# Designing a minibinder against a lipocalin-like protein

How do you grip a β-sheet face where greasy side chains sit among lysines and next to polar loops? The binder has to cover the hydrophobic surface without stranding charges or backbone groups away from water. That is the problem posed by this lipocalin-like domain-containing protein from Bacteroidota.

Target: MKFNTLKITAVALLSTLVTSCAQRLTGTWTVQRYETVTPGQQGVSLQNIGTMKFKNYGTGEKDLDYTVLGLTRAEHAPFKWTWNDGKYVSITGDDSVFSKTWIIIENKRNHQKWKSTDGTNHIQILELRK

Starting 78-residue binder: DEIRIKVGVWIDDKGILNIIFVIDIDDGDDKIEIFIYIQVEYKIDEDGDEIYAVNILIIIKTKDGVEEYLFQFIIKIQ

Predicted structure:
Amino acid sequence: MKFNTLKITAVALLSTLVTSCAQRLTGTWTVQRYETVTPGQQGVSLQNIGTMKFKNYGTGEKDLDYTVLGLTRAEHAPFKWTWNDGKYVSITGDDSVFSKTWIIIENKRNHQKWKSTDGTNHIQILELRK
Amino acid sequence: DEIRIKVGVWIDDKGILNIIFVIDIDDGDDKIEIFIYIQVEYKIDEDGDEIYAVNILIIIKTKDGVEEYLFQFIIKIQ
């Protein structure tokens, strides 16, 4: 198969363009709010639980500590991310409630608001602040 | 008036099929953005039946606010 070079070149060009569009997200963000809401019911909210650092080229590091239902959680782990034209962001790399695809509701230089679901009747809200 | 549609399709590291439609509608005076995010998981249920578990999150953004809708259903194989 001699077509792999053309495929690799096309992927590299597309990846470069996507990486250039992700410049606003890079940097260290405070996780201002993480909330899980069932429509029509009161949500569970965590506030100011630590940081998420988004590095160039789709990597990052979490430094989060929080308590849910009396259980303490610590997430000090690397992750990977993709930025899709300012519309959604996918986070992968570990088994975490943050590692999923997030729909971008607000995309500001110093404030991000994202929404997702966990496959149940819940919506997650994530707010990041610089 | 302008309508733009973008589609993303991938299988994630949990083996779940993800499909997202991003629909931007700009009619000059109003901008509406619709997200239709579909997750399809193949699994064996508690009775041993093969199923596709489907989750759909719809988000509608307008200048007046954001609306969210969740739909969940099962497609039984066989």
């Amino acid at each position: 198969m001699k077509f792999n070079t053309l495929k690799i070149t096309a992927v590299a060009l597309l990846s470069t363009l996507v990486t250039s569009c992700a410049q606003r997200l890079t940097g260290t963000w405070t996780v201002q709010r993480y909330e899980t809401v069932t429509p029509g019911q009161q949500g569970v909210s965590l506030q100011n639980i630590g940081t998420m650092k988004f590095k160039n080229y789709g990597t990052g590091e979490k430094d989060l500590d929080y308590t849910v239902l009396g259980l303490t959680r610590a997430e000090h782990a690397p992750f990977k991310w993709t930025w899709n034209d300012g519309k959604y962001v996918s986070i992968t790399g570990d088994d975490s409630v943050f590692s999923k695809t997030w729909i971008i509701i607000e995309n500001k230089r110093n404030h991000q608001k994202w929404k997702s679901t966990d496959g149940t009747n819940h919506i997650q809200i994530l707010e990041l602040r610089k | 008036d302008e309508i733009r549609i973008k589609v993303g399709v991938w299988i994630d590291d949990k083996g779940i099929l993800n499909i997202i439609f991003v629909i931007d509608i700009d009619d000059g005076d109003d901008k509406i953005e619709i997200f239709i995010y579909i997750q399809v998981e193949y699994k064996i249920d508690e009775d041993g039946d093969e199923i596709y578990a489907v989750n759909i999150l719809i988000i509608i953004k307008t200048k007046d606010g954001v609306e969210e809708y969740l739909f969940q259903f099962i497609i039984k194989i066989q």

Nothing here has been assayed, and every structure and effect on binding is a model's prediction. Each round mutates the baseline, the best design so far, which only a predicted improvement replaces. Mutations are always in the binder; Pro39 and all residues numbered above 78 belong to the target.

## Round 1

Introduced into the binder, glutamate in place of Asp13, threonine in place of Asn55 and asparagine in place of Gln72 improve predicted affinity. The longer Glu13 reaches from its loop to target Thr92 and the Gly93 backbone. Thr55 adds a hydrogen bond to the Gly119 backbone, while Asn72 keeps only its bond to Thr120. The new hydrogen bonds may explain the gain, and all three mutations enter the baseline.

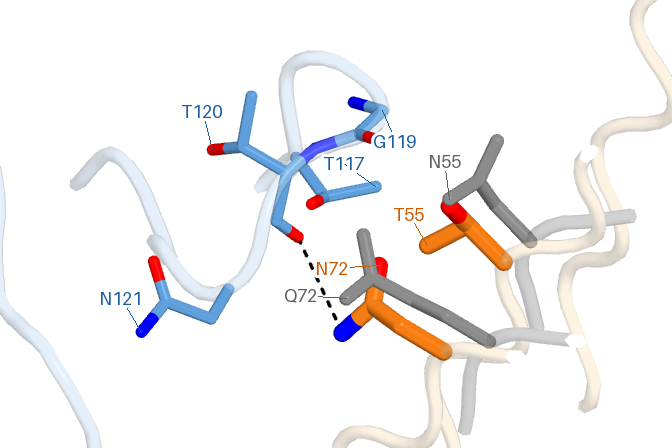
Asn72 and Thr55 near target Gly119 and Thr120, with old side chains gray, new ones orange and target residues blue. The close-ups each come from a single predicted structure, whose polar contacts are dashed; the text follows the consensus of the predictions, so the two can differ.

## Round 2

In this model, glutamate in place of Lys6, lysine in place of Phe35 and asparagine in place of Tyr37 leave the binder far worse at binding. No reliable pose emerges. Lys6 pairs with target Asp85 in the baseline, and both rings cover Ile103, so polar replacements plausibly strip away hydrophobic contact.

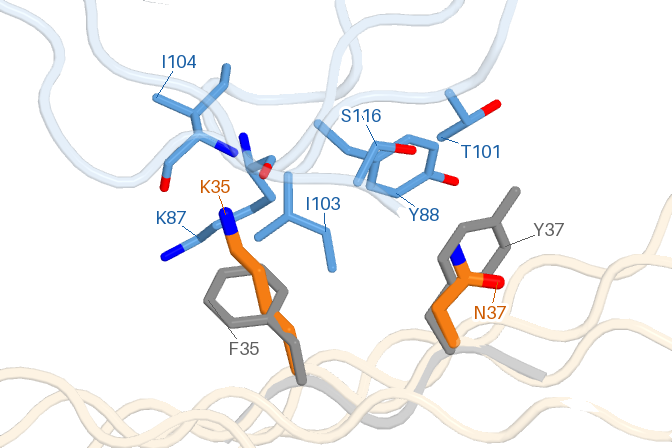
Lys35 and Asn37, laid onto the earlier pose, near target Lys87, Thr101 and Ile103.

## Round 3

Taken together, lysine in place of Glu13, tyrosine in place of Asp24 and glutamine in place of Leu70 are predicted to disfavor binding strongly. Lys13 keeps the Gly93 bond, but Tyr24 forfeits a salt bridge to target Lys87. Gln70 trades packing on Asn121, His122 and Ile123 for hydrogen bonds, which may poorly repay the cost of shedding water.

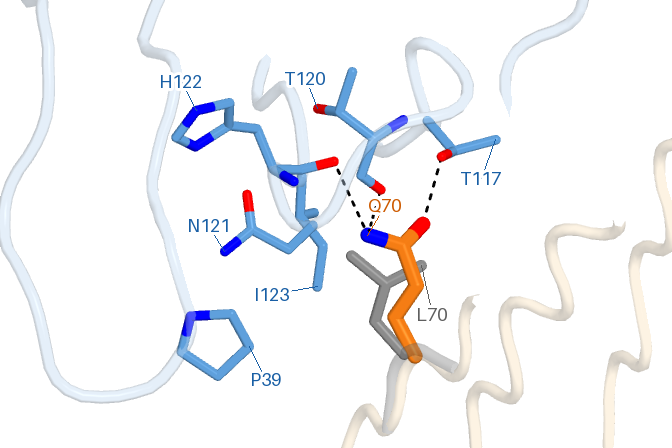
Gln70 beside target Thr117, Thr120, His122 and Ile123.

## Round 4

With tyrosine in place of Phe35, lysine in place of Gln39 and tyrosine in place of Leu70, predicted affinity is compromised. Tyr35 keeps the same partners and Lys39 gains a bond to the target's Thr117 backbone, but Tyr70 loses Asn121. Binder Trp10 also leaves Tyr88, suggesting that the sheet sits less snugly.

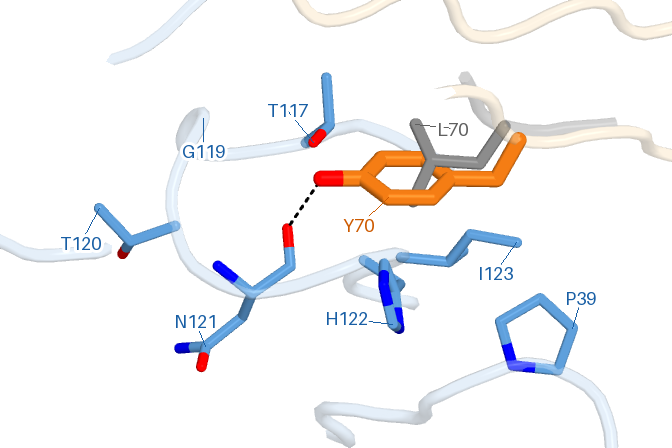
Tyr70 near target Asn121, His122 and Ile123.

## Round 5

In this model, isoleucine in place of Glu13, proline in place of Tyr37 and lysine in place of Asn72 make binding much worse. The variant has no dependable placement. All three original residues touch the target, and proline may also disrupt the binder's third strand, since it lacks a backbone NH.

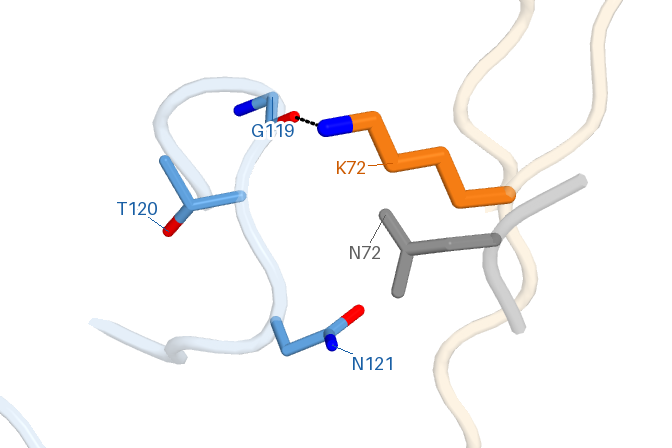
Lys72 with target Gly119, Thr120 and Asn121.

## Round 6

As a pair, lysine in place of Glu33 and arginine in place of Lys61 are predicted to disfavor binding heavily. A salt bridge to target Lys87 becomes a meeting of positive charges, a likely penalty. Arg61 still bonds to the Ile105 backbone but loses the packing there and the bond to Ile104.

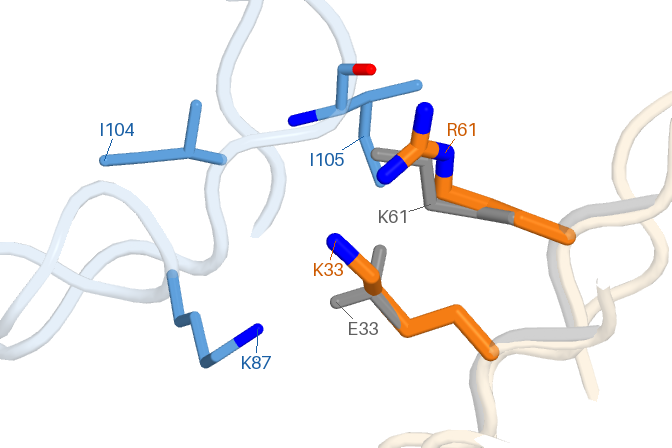
Arg61 and Lys33 with target Lys87, Ile104 and Ile105.

## Round 7

Introducing asparagine in place of Ala53, aspartate in place of Glu68 and isoleucine in place of Leu70 raises predicted affinity. Asn53 supplies a new bond to the target's Gly119 backbone, and binder Asn72 switches its bond there too. Asp68 preserves the Lys115 salt bridge, while Ile70 adds Pro39 to its partners. A closer fit around the loops probably helps, and all three carry forward.

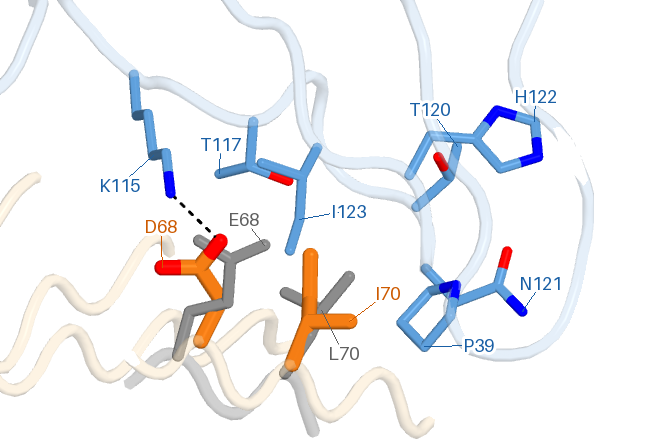
Ile70 and Asp68 against target Pro39, Lys115 and Ile123.

## Round 8

In this model, asparagine in place of Lys6, tyrosine in place of Ile20 and phenylalanine in place of Ile70 sharply weaken binding. No trustworthy pose is available to explain it. The baseline's Ile20 rests on target Tyr88 and Ile103, and rings may be too bulky there or at position 70.

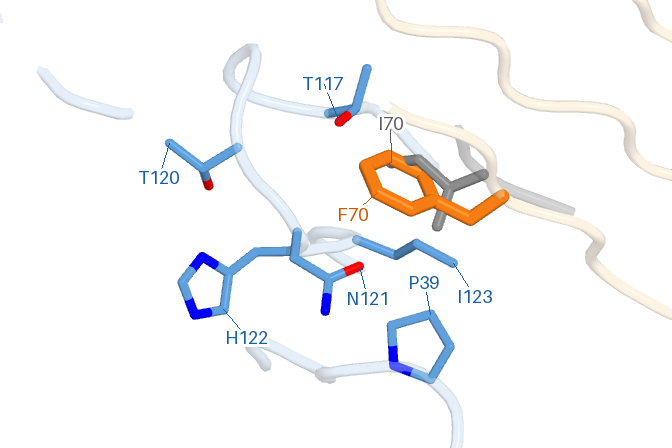
Phe70 with target Pro39, His122 and Ile123.

## Round 9

Together, glutamate in place of Lys6 and phenylalanine in place of Tyr37 appear binding-neutral in the prediction, so the baseline stays. Glu6 faces a like charge in target Asp85, while Phe37 keeps Thr101 and Ile103 and adds Thr117. Unless the effects cancel, neither the salt bridge nor the hydroxyl matters much, which points toward the lost rings in round 2.

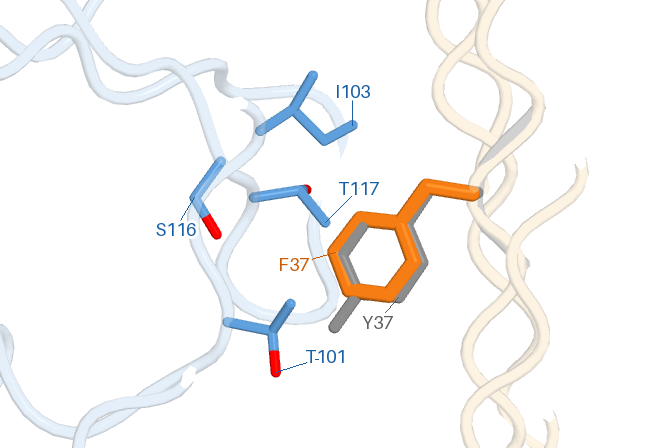
Phe37 against target Thr101, Ile103 and Thr117.

## Round 10

With proline in place of Gly8, isoleucine in place of Glu33 and asparagine in place of Lys61, predicted affinity is conserved, and none is kept. Pro8 gains contact with target Tyr88, Asn61 retains the Ile105 backbone bond, and Ile33 only grazes Lys87. Losing that salt bridge seems more tolerable than reversing its charge.

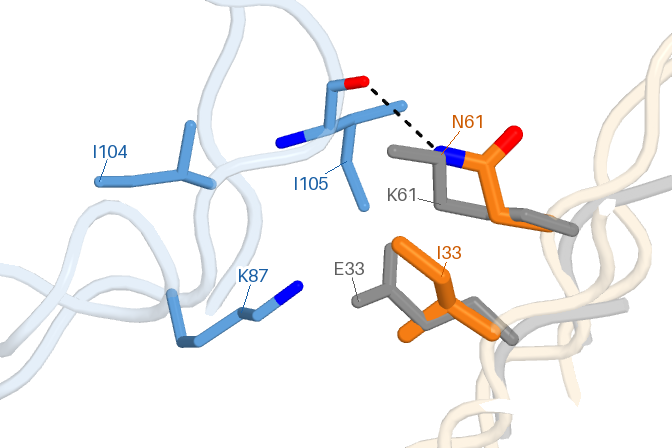
Asn61 and Ile33 near target Ile105 and Lys87.

## Round 11

In this model, phenylalanine in place of Leu57, arginine in place of Lys61 and leucine in place of Asp68 leave a far poorer binder. Phe57 reaches additional partners, target Ile103 and Lys115, but Arg61 again stops packing on Ile105. Leu68 gives up Ile123 and the Lys115 salt bridge, possibly leaving that charge covered and unpaired.

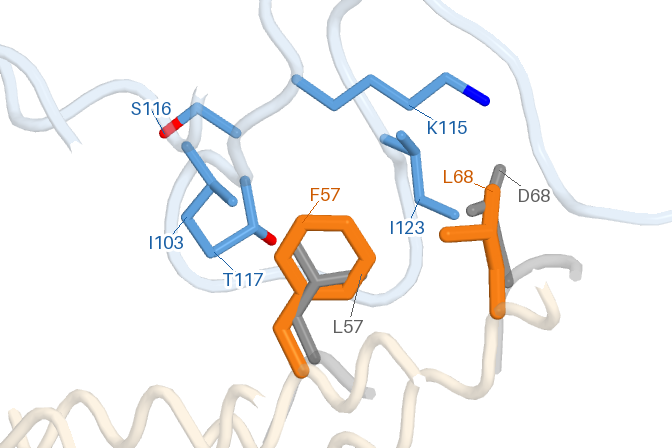
Phe57 and Leu68 around target Ile103, Lys115 and Ile123.

## Round 12

Combined, valine in place of Ile20, isoleucine in place of Thr55 and serine in place of Asn72 are expected to disfavor binding. Val20 keeps its partners. Ile55 has no hydroxyl to offer the target's Gly119 backbone, and Ser72 falls out of steady contact, so the loss probably arises at this loop.

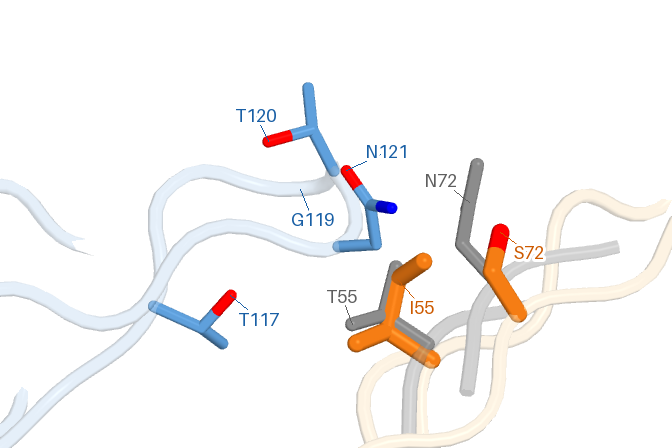
Ile55 and Ser72 beside target Thr117, Gly119 and Thr120.

## Round 13

Introducing histidine in place of Tyr37, serine in place of Asn53 and isoleucine in place of Lys61 lowers predicted affinity. The smaller, more polar His37 loses target Ile103, and Ser53 no longer bonds to Gly119. Ile61 keeps its Ile105 packing without the backbone bond. Any of these losses could contribute.

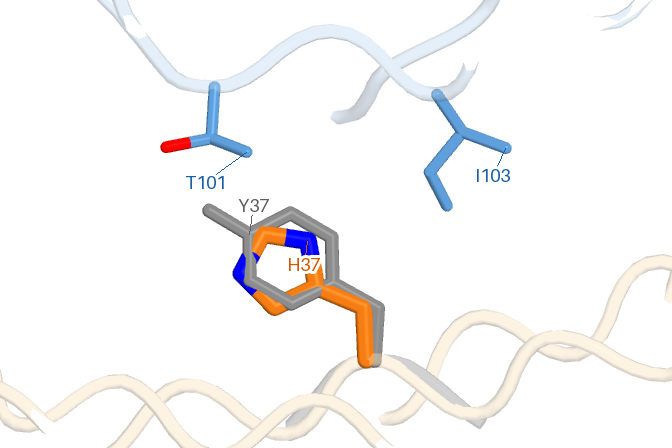
His37 near target Thr101 and Ile103, with the old binder laid onto the new pose.

## Round 14

In this model, lysine in place of Asp30, valine in place of Ile59 and isoleucine in place of Lys61 leave binding no better or worse, and the baseline stands. Loop position 30 makes no lasting contact either way, and Val59 merely brushes target Ile103 and Ile105. Ile61, still against Ile105, looks tolerable, shifting suspicion in round 13 toward positions 37 and 53.

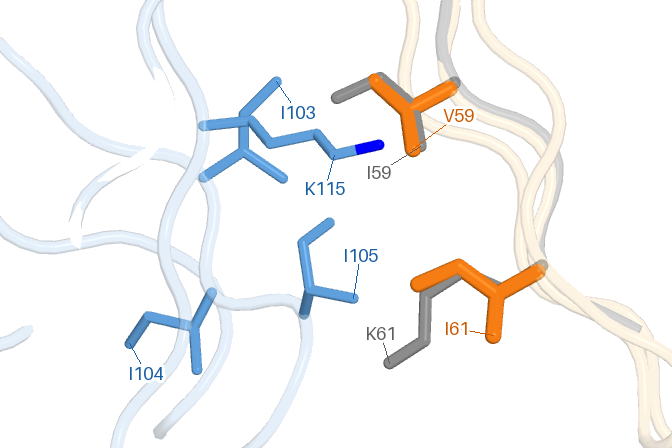
Val59 and Ile61 near target Ile103 and Ile105.

## Round 15

Taken together, methionine in place of Asn53, leucine in place of Thr55 and valine in place of Lys61 are predicted to disfavor binding. Val61 stays on target Ile105 and Leu55 adds Thr120, but Met53 loses contact. Positions 53 and 55 both surrender their Gly119 bonds, again suggesting that they need polar groups.

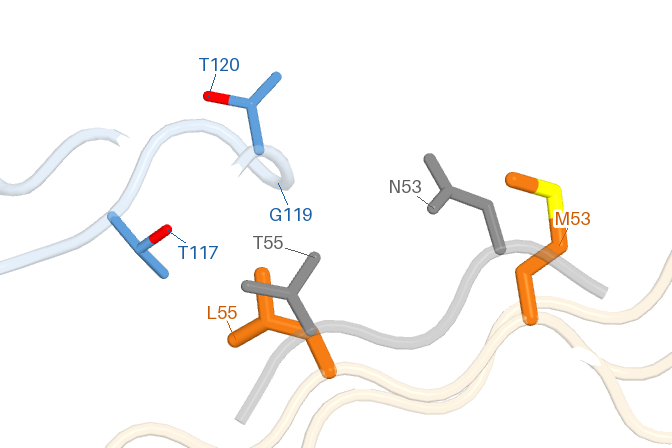
Leu55 and Met53 by target Thr117, Gly119 and Thr120.

## Round 16

With methionine in place of Phe35, phenylalanine in place of Ile70 and histidine in place of Asn72, predicted affinity drops steeply. Met35 adds target Tyr88, Phe70 swaps Pro39 for Thr117, and His72 gains a bond to the Asn121 backbone. These contacts hardly explain the drop, though binder Thr55 loses its Gly119 bond, perhaps through crowding.

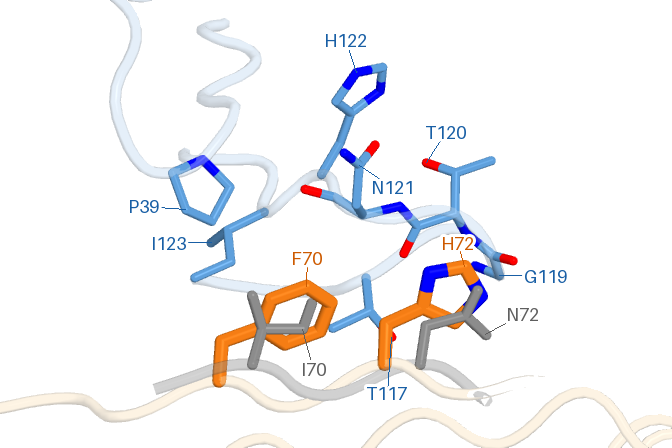
Phe70 and His72 among target Thr117, Gly119, Asn121 and Ile123.

## Round 17

In this model, tyrosine in place of Phe35, phenylalanine in place of Leu57 and glutamine in place of Ile59 make binding far weaker. Tyr35 adds a bond to the target's Lys87 backbone, but polar Gln59 abandons Ile103 and Lys115. Phe57 reaches both while leaving Ser116, and its bulk may be why binder Thr55 comes off Gly119.

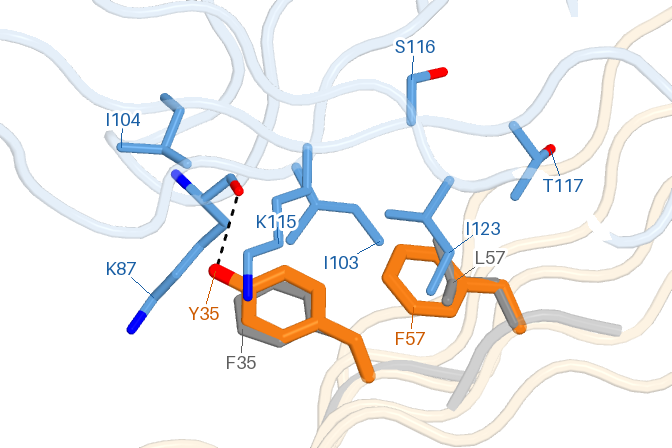
Phe57 and Tyr35 near target Lys87, Ile103 and Lys115, with the old binder laid onto the new pose.

## Round 18

As a pair, leucine in place of Gln39 and lysine in place of Glu67 are predicted to favor binding. Leu39 exchanges a Gly119 backbone bond for packing on target Thr117, which binder Tyr37 now touches too. Position 67 has no steady contact before or after. Covering the threonine's methyl group is a plausible, unisolated cause, and both mutations are kept.

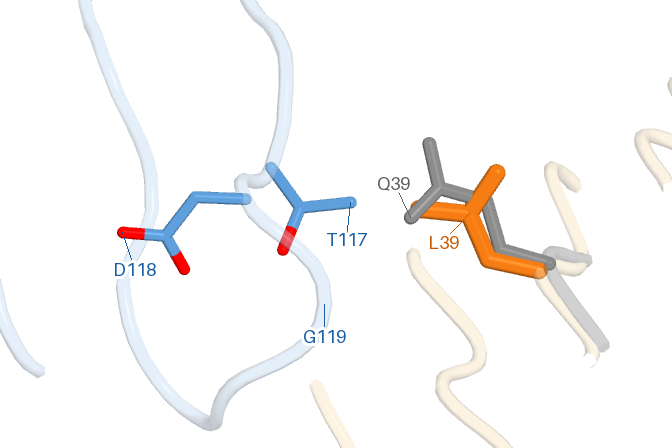
Leu39 beside target Thr117, Asp118 and Gly119.

## What the target wants

The best design combines rounds 1, 7 and 18. It has a confidently modelled interface and is predicted to bind far better than the start.

Final binder: DEIRIKVGVWIDEKGILNIIFVIDIDDGDDKIEIFIYILVEYKIDEDGDEIYNVTILIIIKTKDGVKDYIFNFIIKIQ

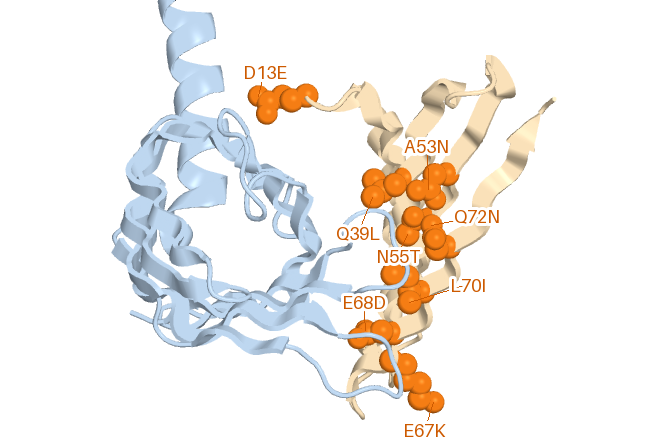
The final complex, with the target pale blue, the binder pale orange and changed side chains as orange spheres.

The predictions favor a hydrophobic center: binder Trp10, Ile20, Val22, Phe35 and Tyr37 over target Tyr88, Thr101 and Ile103, with Leu57, Ile59 and Ile70 extending the cover to Ile105 and Ile123. Leu39 suits Thr117. Around the rim, they favor compact hydrogen-bonding residues at 53, 55 and 72 for the Gly119 backbone, Glu13 for Gly93, and acids at 24 and 68 for Lys87 and Lys115.

They argue against rings at 57 or 70, polar replacements at 35, 37 or 59, lysine at 33, arginine at 61, and purely hydrophobic side chains at 53 or 55. Since every round changes several residues, each of these preferences remains an inference.